# Minibinder designs against NifW 2

The target is nitrogenase-stabilizing/protective protein NifW 2 from Cyanobacteriota.

Target sequence: MTWDIEQFNKLVSAEEYFEFFQLPYDPRVVQVSRLHILKQFSQSIQEIDANNSQASQAEKLDLYCTALKQAYEVFLSSTPLEQKLFKVFKQKPKNIVMLTEIATS

Starting binder sequence: SLRERLKALRERFRRSVEEEGVSERDLKFEYSVFDRIDEKEDLTDEDIEDLIEVVSEWYRDFLEYVKLRRNQ

Predicted structure:
């Protein structure tokens, strides 16, 4: 699979990056930690670009993919933020429709 | 009060998102949490302190993200 840097540069939302690289992700993790993931990924891109100015487009995209995985992997276990949200709203992870309860209650 | 601090923090977050031109759709989950806070009548001070930490961390990450985005 070859990735196109021009398409990559058009992406905006966190989910788009995971889908572009065809990386599996838990949508709930990305929802709760979206801003941290985006911030960490952007920081990694800046470092990659600074340290790999002579790398080819394909080499840089491969490094970006790895950086996104690493930014996401921090949140594979429950985070303090997720724990606080669940504790405050008194709900456990399940297939229960949490958003519907919030919207109608 | 803690409730007023949380409200002020949420308003600062919303305003910064608007000023930076970020679509509210990209932050739908965060805004749904704000709505849940408004709807929940039984928040304790401990809950509100936890929510202040959550929203503060989101706000800090947002500000850093937009700063990094502008440099790219």
């Amino acid at each position: 699979m070859t990735w196109d840097i021009e398409q990559f540069n058009k992406l905006v939302s966190a989910e788009e990056y995971f889908e572009f690289f065809q990386l599996p992700y838990d949508p709930r993790v990305v929802q709760v930690s979206r801003l941290h993931i985006l911030k960490q990924f952007s920081q990694s891109i800046q470092e990659i670009d600074a340290n790999n100015s002579q790398a080819s487009q394909a080499e840089k995209l491969d490094l970006y993919c790895t950086a996104l995985k690493q930014a996401y992997e921090v949140f594979l276990s429950s985070t303090p933020l997720e724990q606080k949200l669940f504790k405050v709203f008194k709900q456990k992870p399940k297939n229960i429709v949490m958003l519907t309860e919030i919207a109608t209650s | 009060s803690l409730r007023e601090r949380l409200k002020a923090l949420r308003e600062r977050f919303r305003r910064s998102v608007e000023e930076e031109g970020v679509s509210e759709r990209d932050l739908k989950f965060e805004y749904s949490v704000f709505d849940r806070i408004d709807e929940k009548e039984d928040l304790t001070d401990e809950d509100i302190e936890d929510l202040i930490e959550v929203v503060s961390e989101w706000y800090r990450d947002f500000l850093e993200y937009v700063k990094l985005r502008r440099n790219q």

All structures and binding changes here are computed rather than measured, with each outcome reflecting how a prediction model rates that variant's interface.

Design 1. The starting binder, the first parent sequence, takes the helix 3 swaps D61N and E64R, and predicted binding is reduced. In the parent sequence, D61 hydrogen-bonds to target H36 and forms a salt bridge with target K39, which binder E64 also touches. The variant cannot be placed reliably. Removing two acids and adding a positive charge beside a lysine is probably unfavorable.

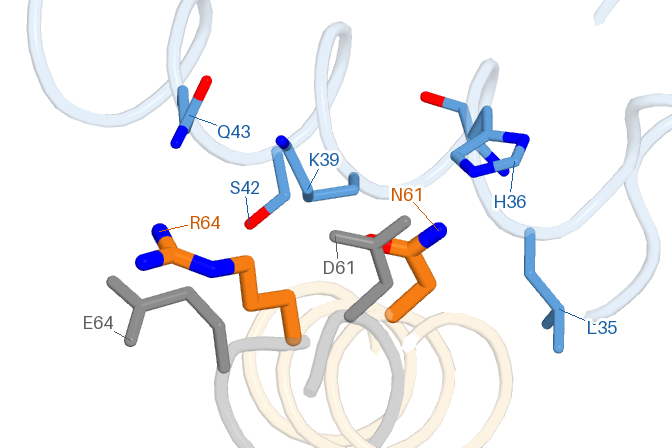
D61N and E64R near target H36 and K39, with old side chains in gray, new ones in orange and target residues in blue. In every panel, a dashed line is a polar contact in that particular model; a bond that most other predictions lack is treated as absent in the text.

Design 2. With L27R in helix 2 and Y65A in helix 3, the design ranks lower. Binder L27 normally rests against target L35, and binder Y65 against target L38 and K39. No dependable pose emerges, but a charge beside a leucine and the loss of an aromatic ring could each disturb hydrophobic packing.

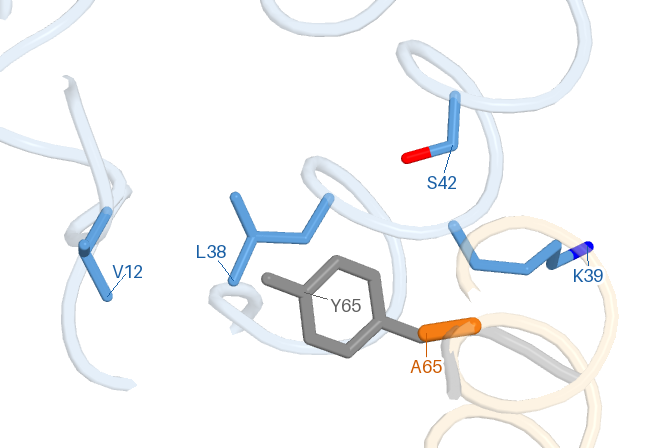
Y65A, laid onto the earlier design's pose, near target V12, L38 and K39.

Design 3. S32E in helix 2 and Y65F leave predicted binding essentially unchanged. Binder S32 has no consistent partner, whereas E32 reaches target V97. Binder F65 keeps target L38 and trades target K39 for V12, while binder D61 loses its salt bridge. Gains and losses may cancel, and neither swap is kept.

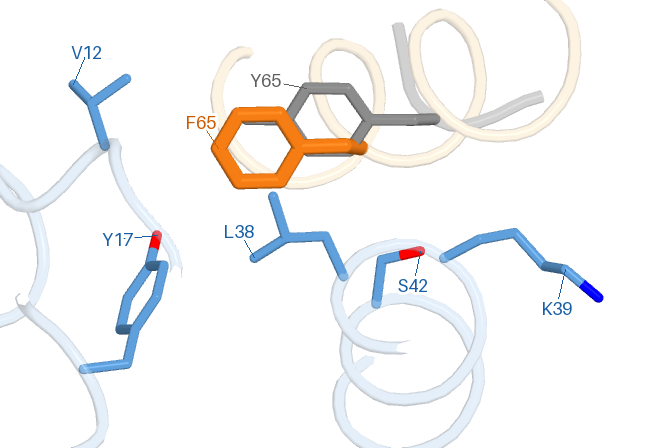
Y65F beside target V12, L38 and K39.

Design 4. E30Y in helix 2 and L68W in helix 3 greatly improve predicted binding. Where binder E30 only grazes the surface, Y30 lies against target R34 and L35 and hydrogen-bonds to the backbone of target V32, R34 and L35. Binder position 68 shifts from target K39, S42 and Q43 to S42, I45 and Q46. Binder F29 also leaves target L85 for L99 and A103. Both rings plausibly fill space the old side chains could not, though their contributions are not separated here. This becomes the parent sequence.

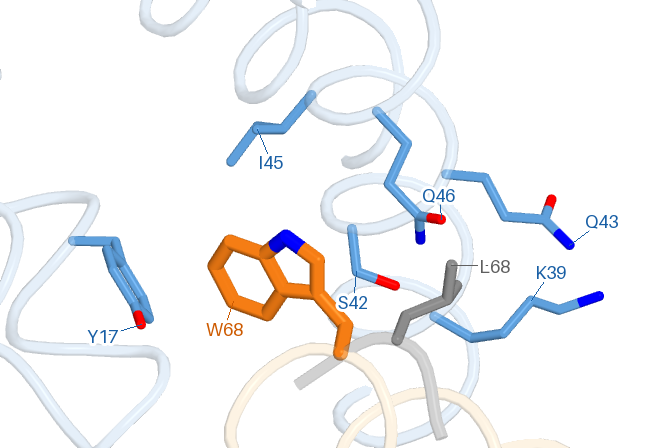
L68W among target K39, S42, Q43, I45 and Q46.

Design 5. Predicted binding is much weaker with S32E and W58M. In the parent sequence, S32 now touches target A103, and W58 in helix 3 sits against target L85. The variant's placement is uncertain. Loss of the large ring is a likely cause, since design 3 tolerates S32E, but glutamate may fit less well beside target A103.

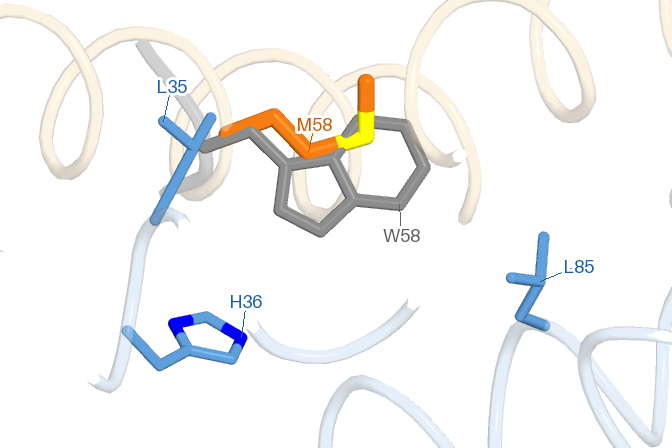
W58M, laid onto the earlier design's pose, near target L35, H36 and L85.

Design 6. The pair D47M in helix 3 and Q72N at the C-terminus ranks far lower. Binder position 47 touches target V88 with either side chain. Binder Q72 hydrogen-bonds to target N9, which the shorter asparagine hardly reaches, and binder R36 loses its packing against target S105. These small contact changes do not readily explain so large a drop.

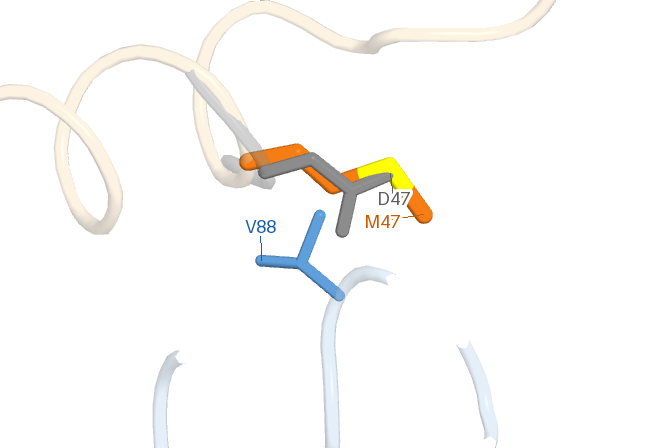
D47M beside target V88.

Design 7. Together, D61N and W68L are expected to reduce affinity. Binder N61 keeps the hydrogen bond to target H36 but, being neutral, loses the salt bridge to target K39. Binder L68 contacts target Y17, F41 and S42, giving up I45 and Q46. Hydrogen bonds from binder R36 and E64 also disappear. Either the missing charge or the smaller side chain could be responsible.

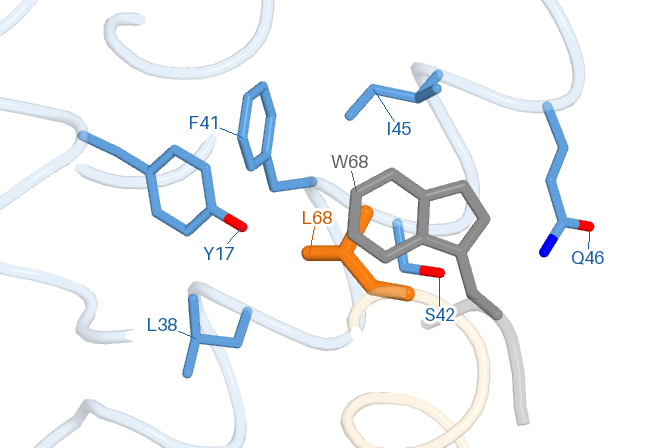
W68L among target Y17, F41, S42, I45 and Q46.

Design 8. Helix 2 takes Y30P and R36E, and predicted binding is sharply reduced. Binder P30 retains none of the tyrosine's steady contacts, and proline may also distort the helix. Binder E36 still touches target F89 but loses the arginine's contact with target S105 and its hydrogen bond to the backbone of target I102. Binder F29 and S32 both leave target A103, suggesting a looser hold on the target's C-terminal end.

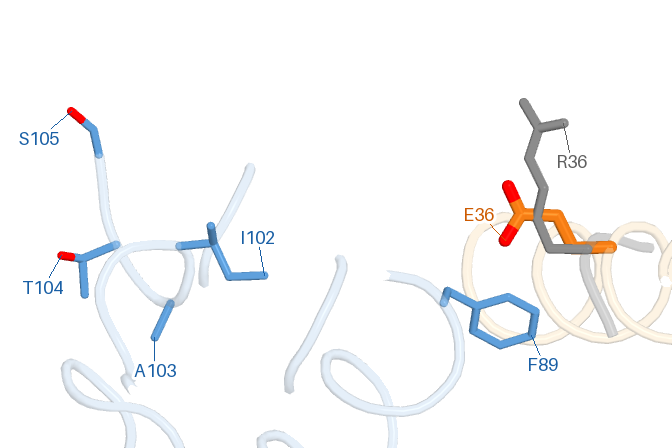
R36E near target F89, I102 and S105.

Design 9. L27Q with Y30T ranks far below the parent sequence. Binder L27 and Y30 both press against target L35, while Q27 and T30 only brush it. Threonine has a hydroxyl but appears too short to reach the target backbone as tyrosine does. Binder W58 gains contact with target L35, which evidently does not compensate.

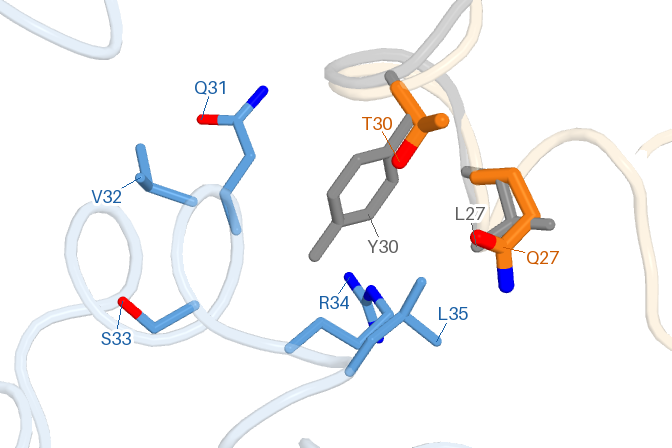
Y30T and L27Q near target V32, R34 and L35.

Design 10. Predicted binding is about the same after E53Q and R69L in helix 3. Binder Q53 replaces a salt bridge to target K84 with a hydrogen bond. Binder L69 loses the arginine's hydrogen bonds to the backbone of target N9 and L11 and makes only glancing contacts. Neither charge seems essential, and the parent sequence stays as it is.

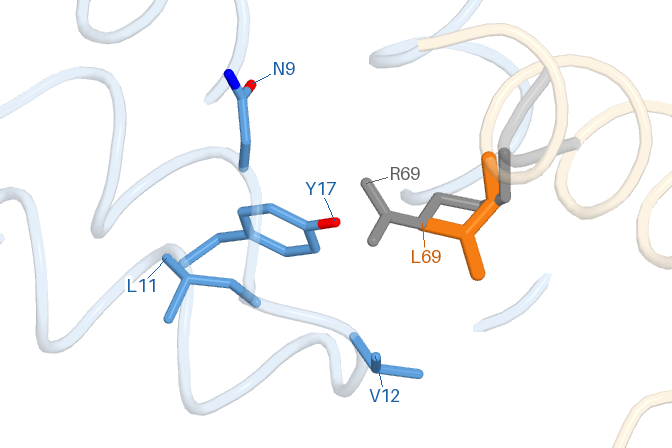
R69L near target N9, L11, V12 and Y17.

Design 11. Combining D61G with W68L makes predicted binding much weaker. Binder L68 again turns toward target Y17 and F41, while binder G61 loses both the hydrogen bond to target H36 and the salt bridge to target K39. Design 7 differs only in having asparagine at 61 and suffers less, so the packing and hydrogen bonding of that side chain probably matter. Glycine may also destabilize helix 3.

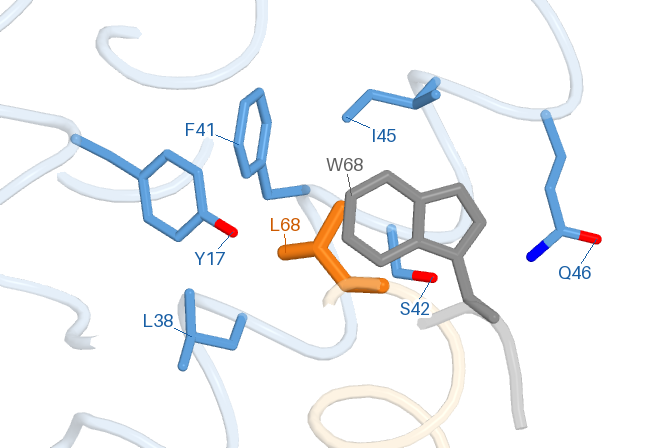
W68L with target Y17, F41, I45 and Q46.

Design 12. Y30L and E64G are expected to reduce affinity substantially. Binder L30 still meets target L35, but it lacks the tyrosine's hydrogen bonds and its packing against target R34. Binder G64 gives up contact with target K39 and a hydrogen bond to target Q43. Hydrophobic contact alone may be insufficient at binder position 30, although the glycine could share the blame.

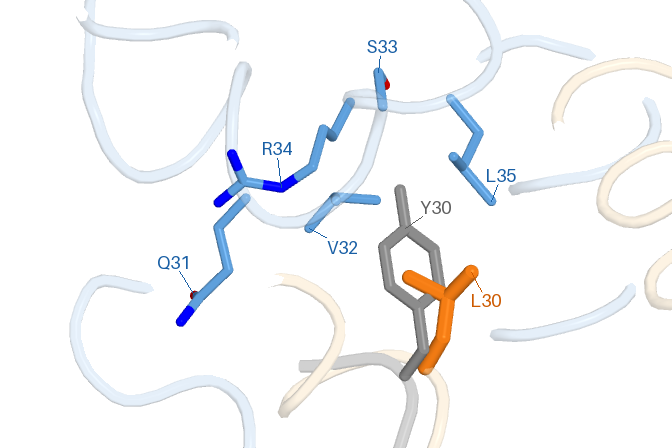
Y30L beside target V32, R34 and L35.

Design 13. With D61N and W68F, predicted binding is essentially unchanged. Binder N61 stays against target L35 and K39 without the aspartate's polar bonds, and binder E57 picks up a hydrogen bond to target H36. Binder F68 keeps target S42 and I45. The only difference from the lower-ranking design 7 is phenylalanine in place of leucine, which points to a preference for an aromatic ring at binder position 68. Neither swap is carried forward.

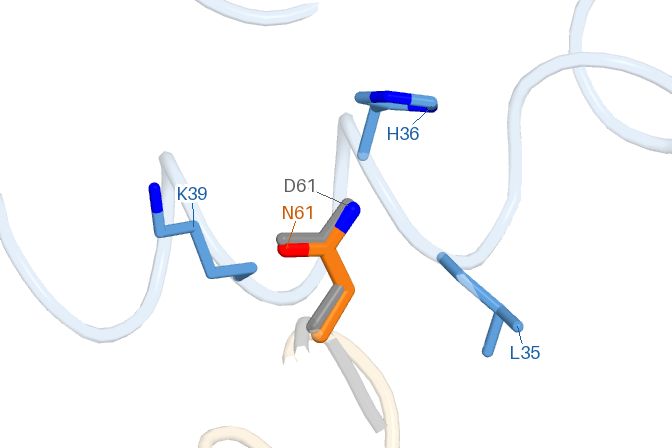
D61N beside target L35, H36 and K39.

Design 14. The design carrying R36Y and D61H ranks far lower. In the parent sequence, R36 engages target F89, I102 and S105, and D61 engages target L35, H36 and K39. The model finds no convincing arrangement for the variant. Replacing both charged side chains with rings may disrupt two separate patches at once.

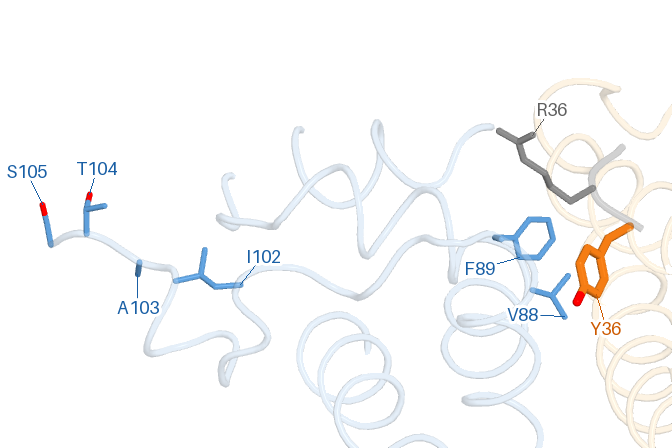
R36Y near target F89, I102 and S105.

Design 15. R36E and the loop swap L43F give weaker predicted binding. Binder E36 leaves target I102 and S105 and hydrogen-bonds to target N95 instead. Binder F43 settles against target V88 and F89, where leucine makes little contact, but binder K40 loses target F89 and binder S32 loses target A103. As in design 8, the damage may come from releasing the target's C-terminal end.

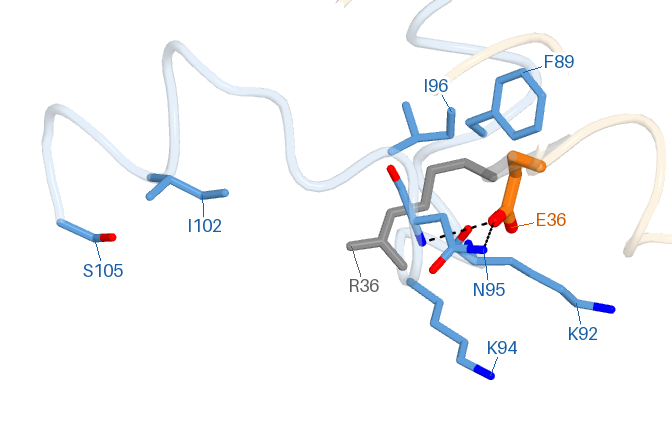
R36E among target F89, N95, I102 and S105.

Design 16. Predicted binding is greatly reduced by the adjacent swaps D61E and F62E. Both original binder residues lie against target L35, and the variant has no trustworthy pose. D61E keeps the charge but lengthens the side chain, while F62E puts an acid at a hydrophobic contact. The latter seems more disruptive, though it is not tested alone.

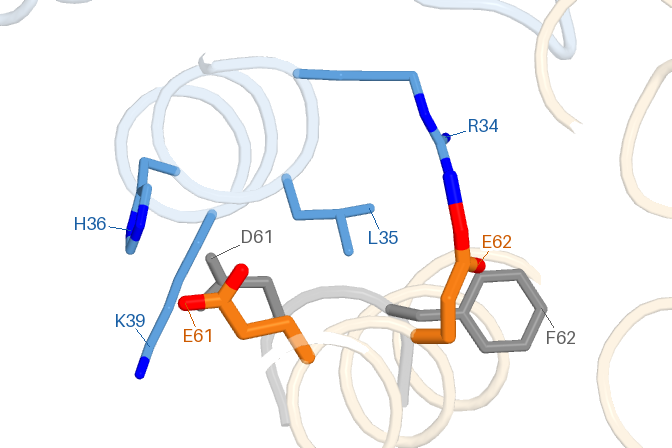
D61E and F62E near target L35, H36 and K39.

Design 17. With E39R in helix 2 and Y65F, predicted binding is stronger. Binder E39 has no stable partner, whereas R39 hydrogen-bonds to the backbone of S105, the target's last residue. Binder F65 loses the tyrosine's hydrogen bonds to target V12 and Y17 but rests against target Y17 and L38. Binder V33 and V54 gain target A103 and L85, respectively. Y65F also appears in the neutral design 3, which hints that the arginine helps, but no variant isolates it. Both swaps are kept.

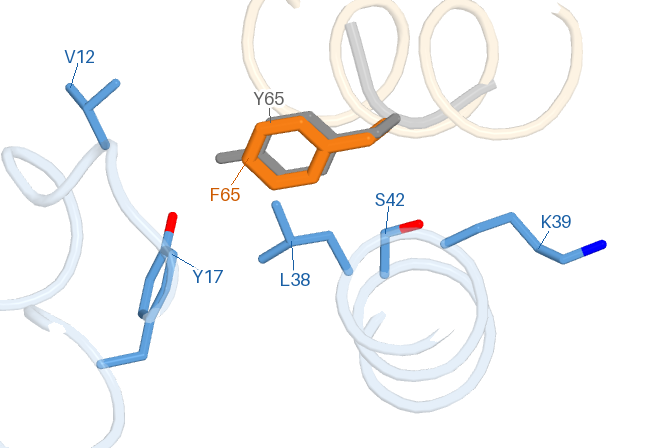
Y65F beside target V12, Y17 and L38.

Design 17 is the best overall. It carries E30Y, E39R, Y65F and L68W, ranks far above the starting binder, and has a confidently predicted interface.

Final binder sequence: SLRERLKALRERFRRSVEEEGVSERDLKFYYSVFDRIDRKEDLTDEDIEDLIEVVSEWYRDFLEFVKWRRNQ

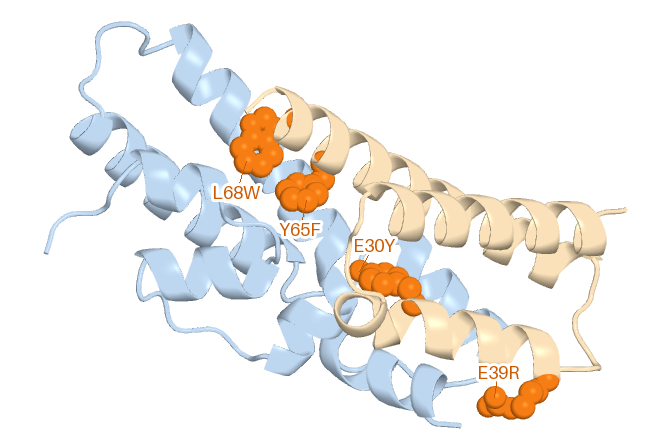
The final complex, with the target in pale blue, the binder in pale orange and side chains that differ from the start as orange spheres.

The predictions favor a binder that surrounds target L35 with hydrophobic side chains, here F13, L27, Y30 and F62. Tyrosine suits binder position 30, apparently because it combines packing with hydrogen bonds to the target backbone. Along helix 3, the favored pattern is tryptophan at 58 against target L85, phenylalanine or tyrosine at 65 against target L38, and tryptophan or phenylalanine at 68 against target S42 and I45.

Among polar contacts, the predictions favor arginines at binder positions 36 and 39, reaching the target's C-terminal backbone, and acids at 61 and 64 near target K39. Asparagine at 61 is tolerated alongside binder F68, and the charges at binder positions 53 and 69 appear dispensable.

Because the swaps come in pairs, most individual cautions are inferences. On the binder, the predictions disfavor proline, threonine or leucine at 30, glutamate or tyrosine at 36, glycine at 61 or 64, leucine at 68, loss of the ring at 58 or 65, and polar or charged replacements at 27 and 62, where the binder covers target L35.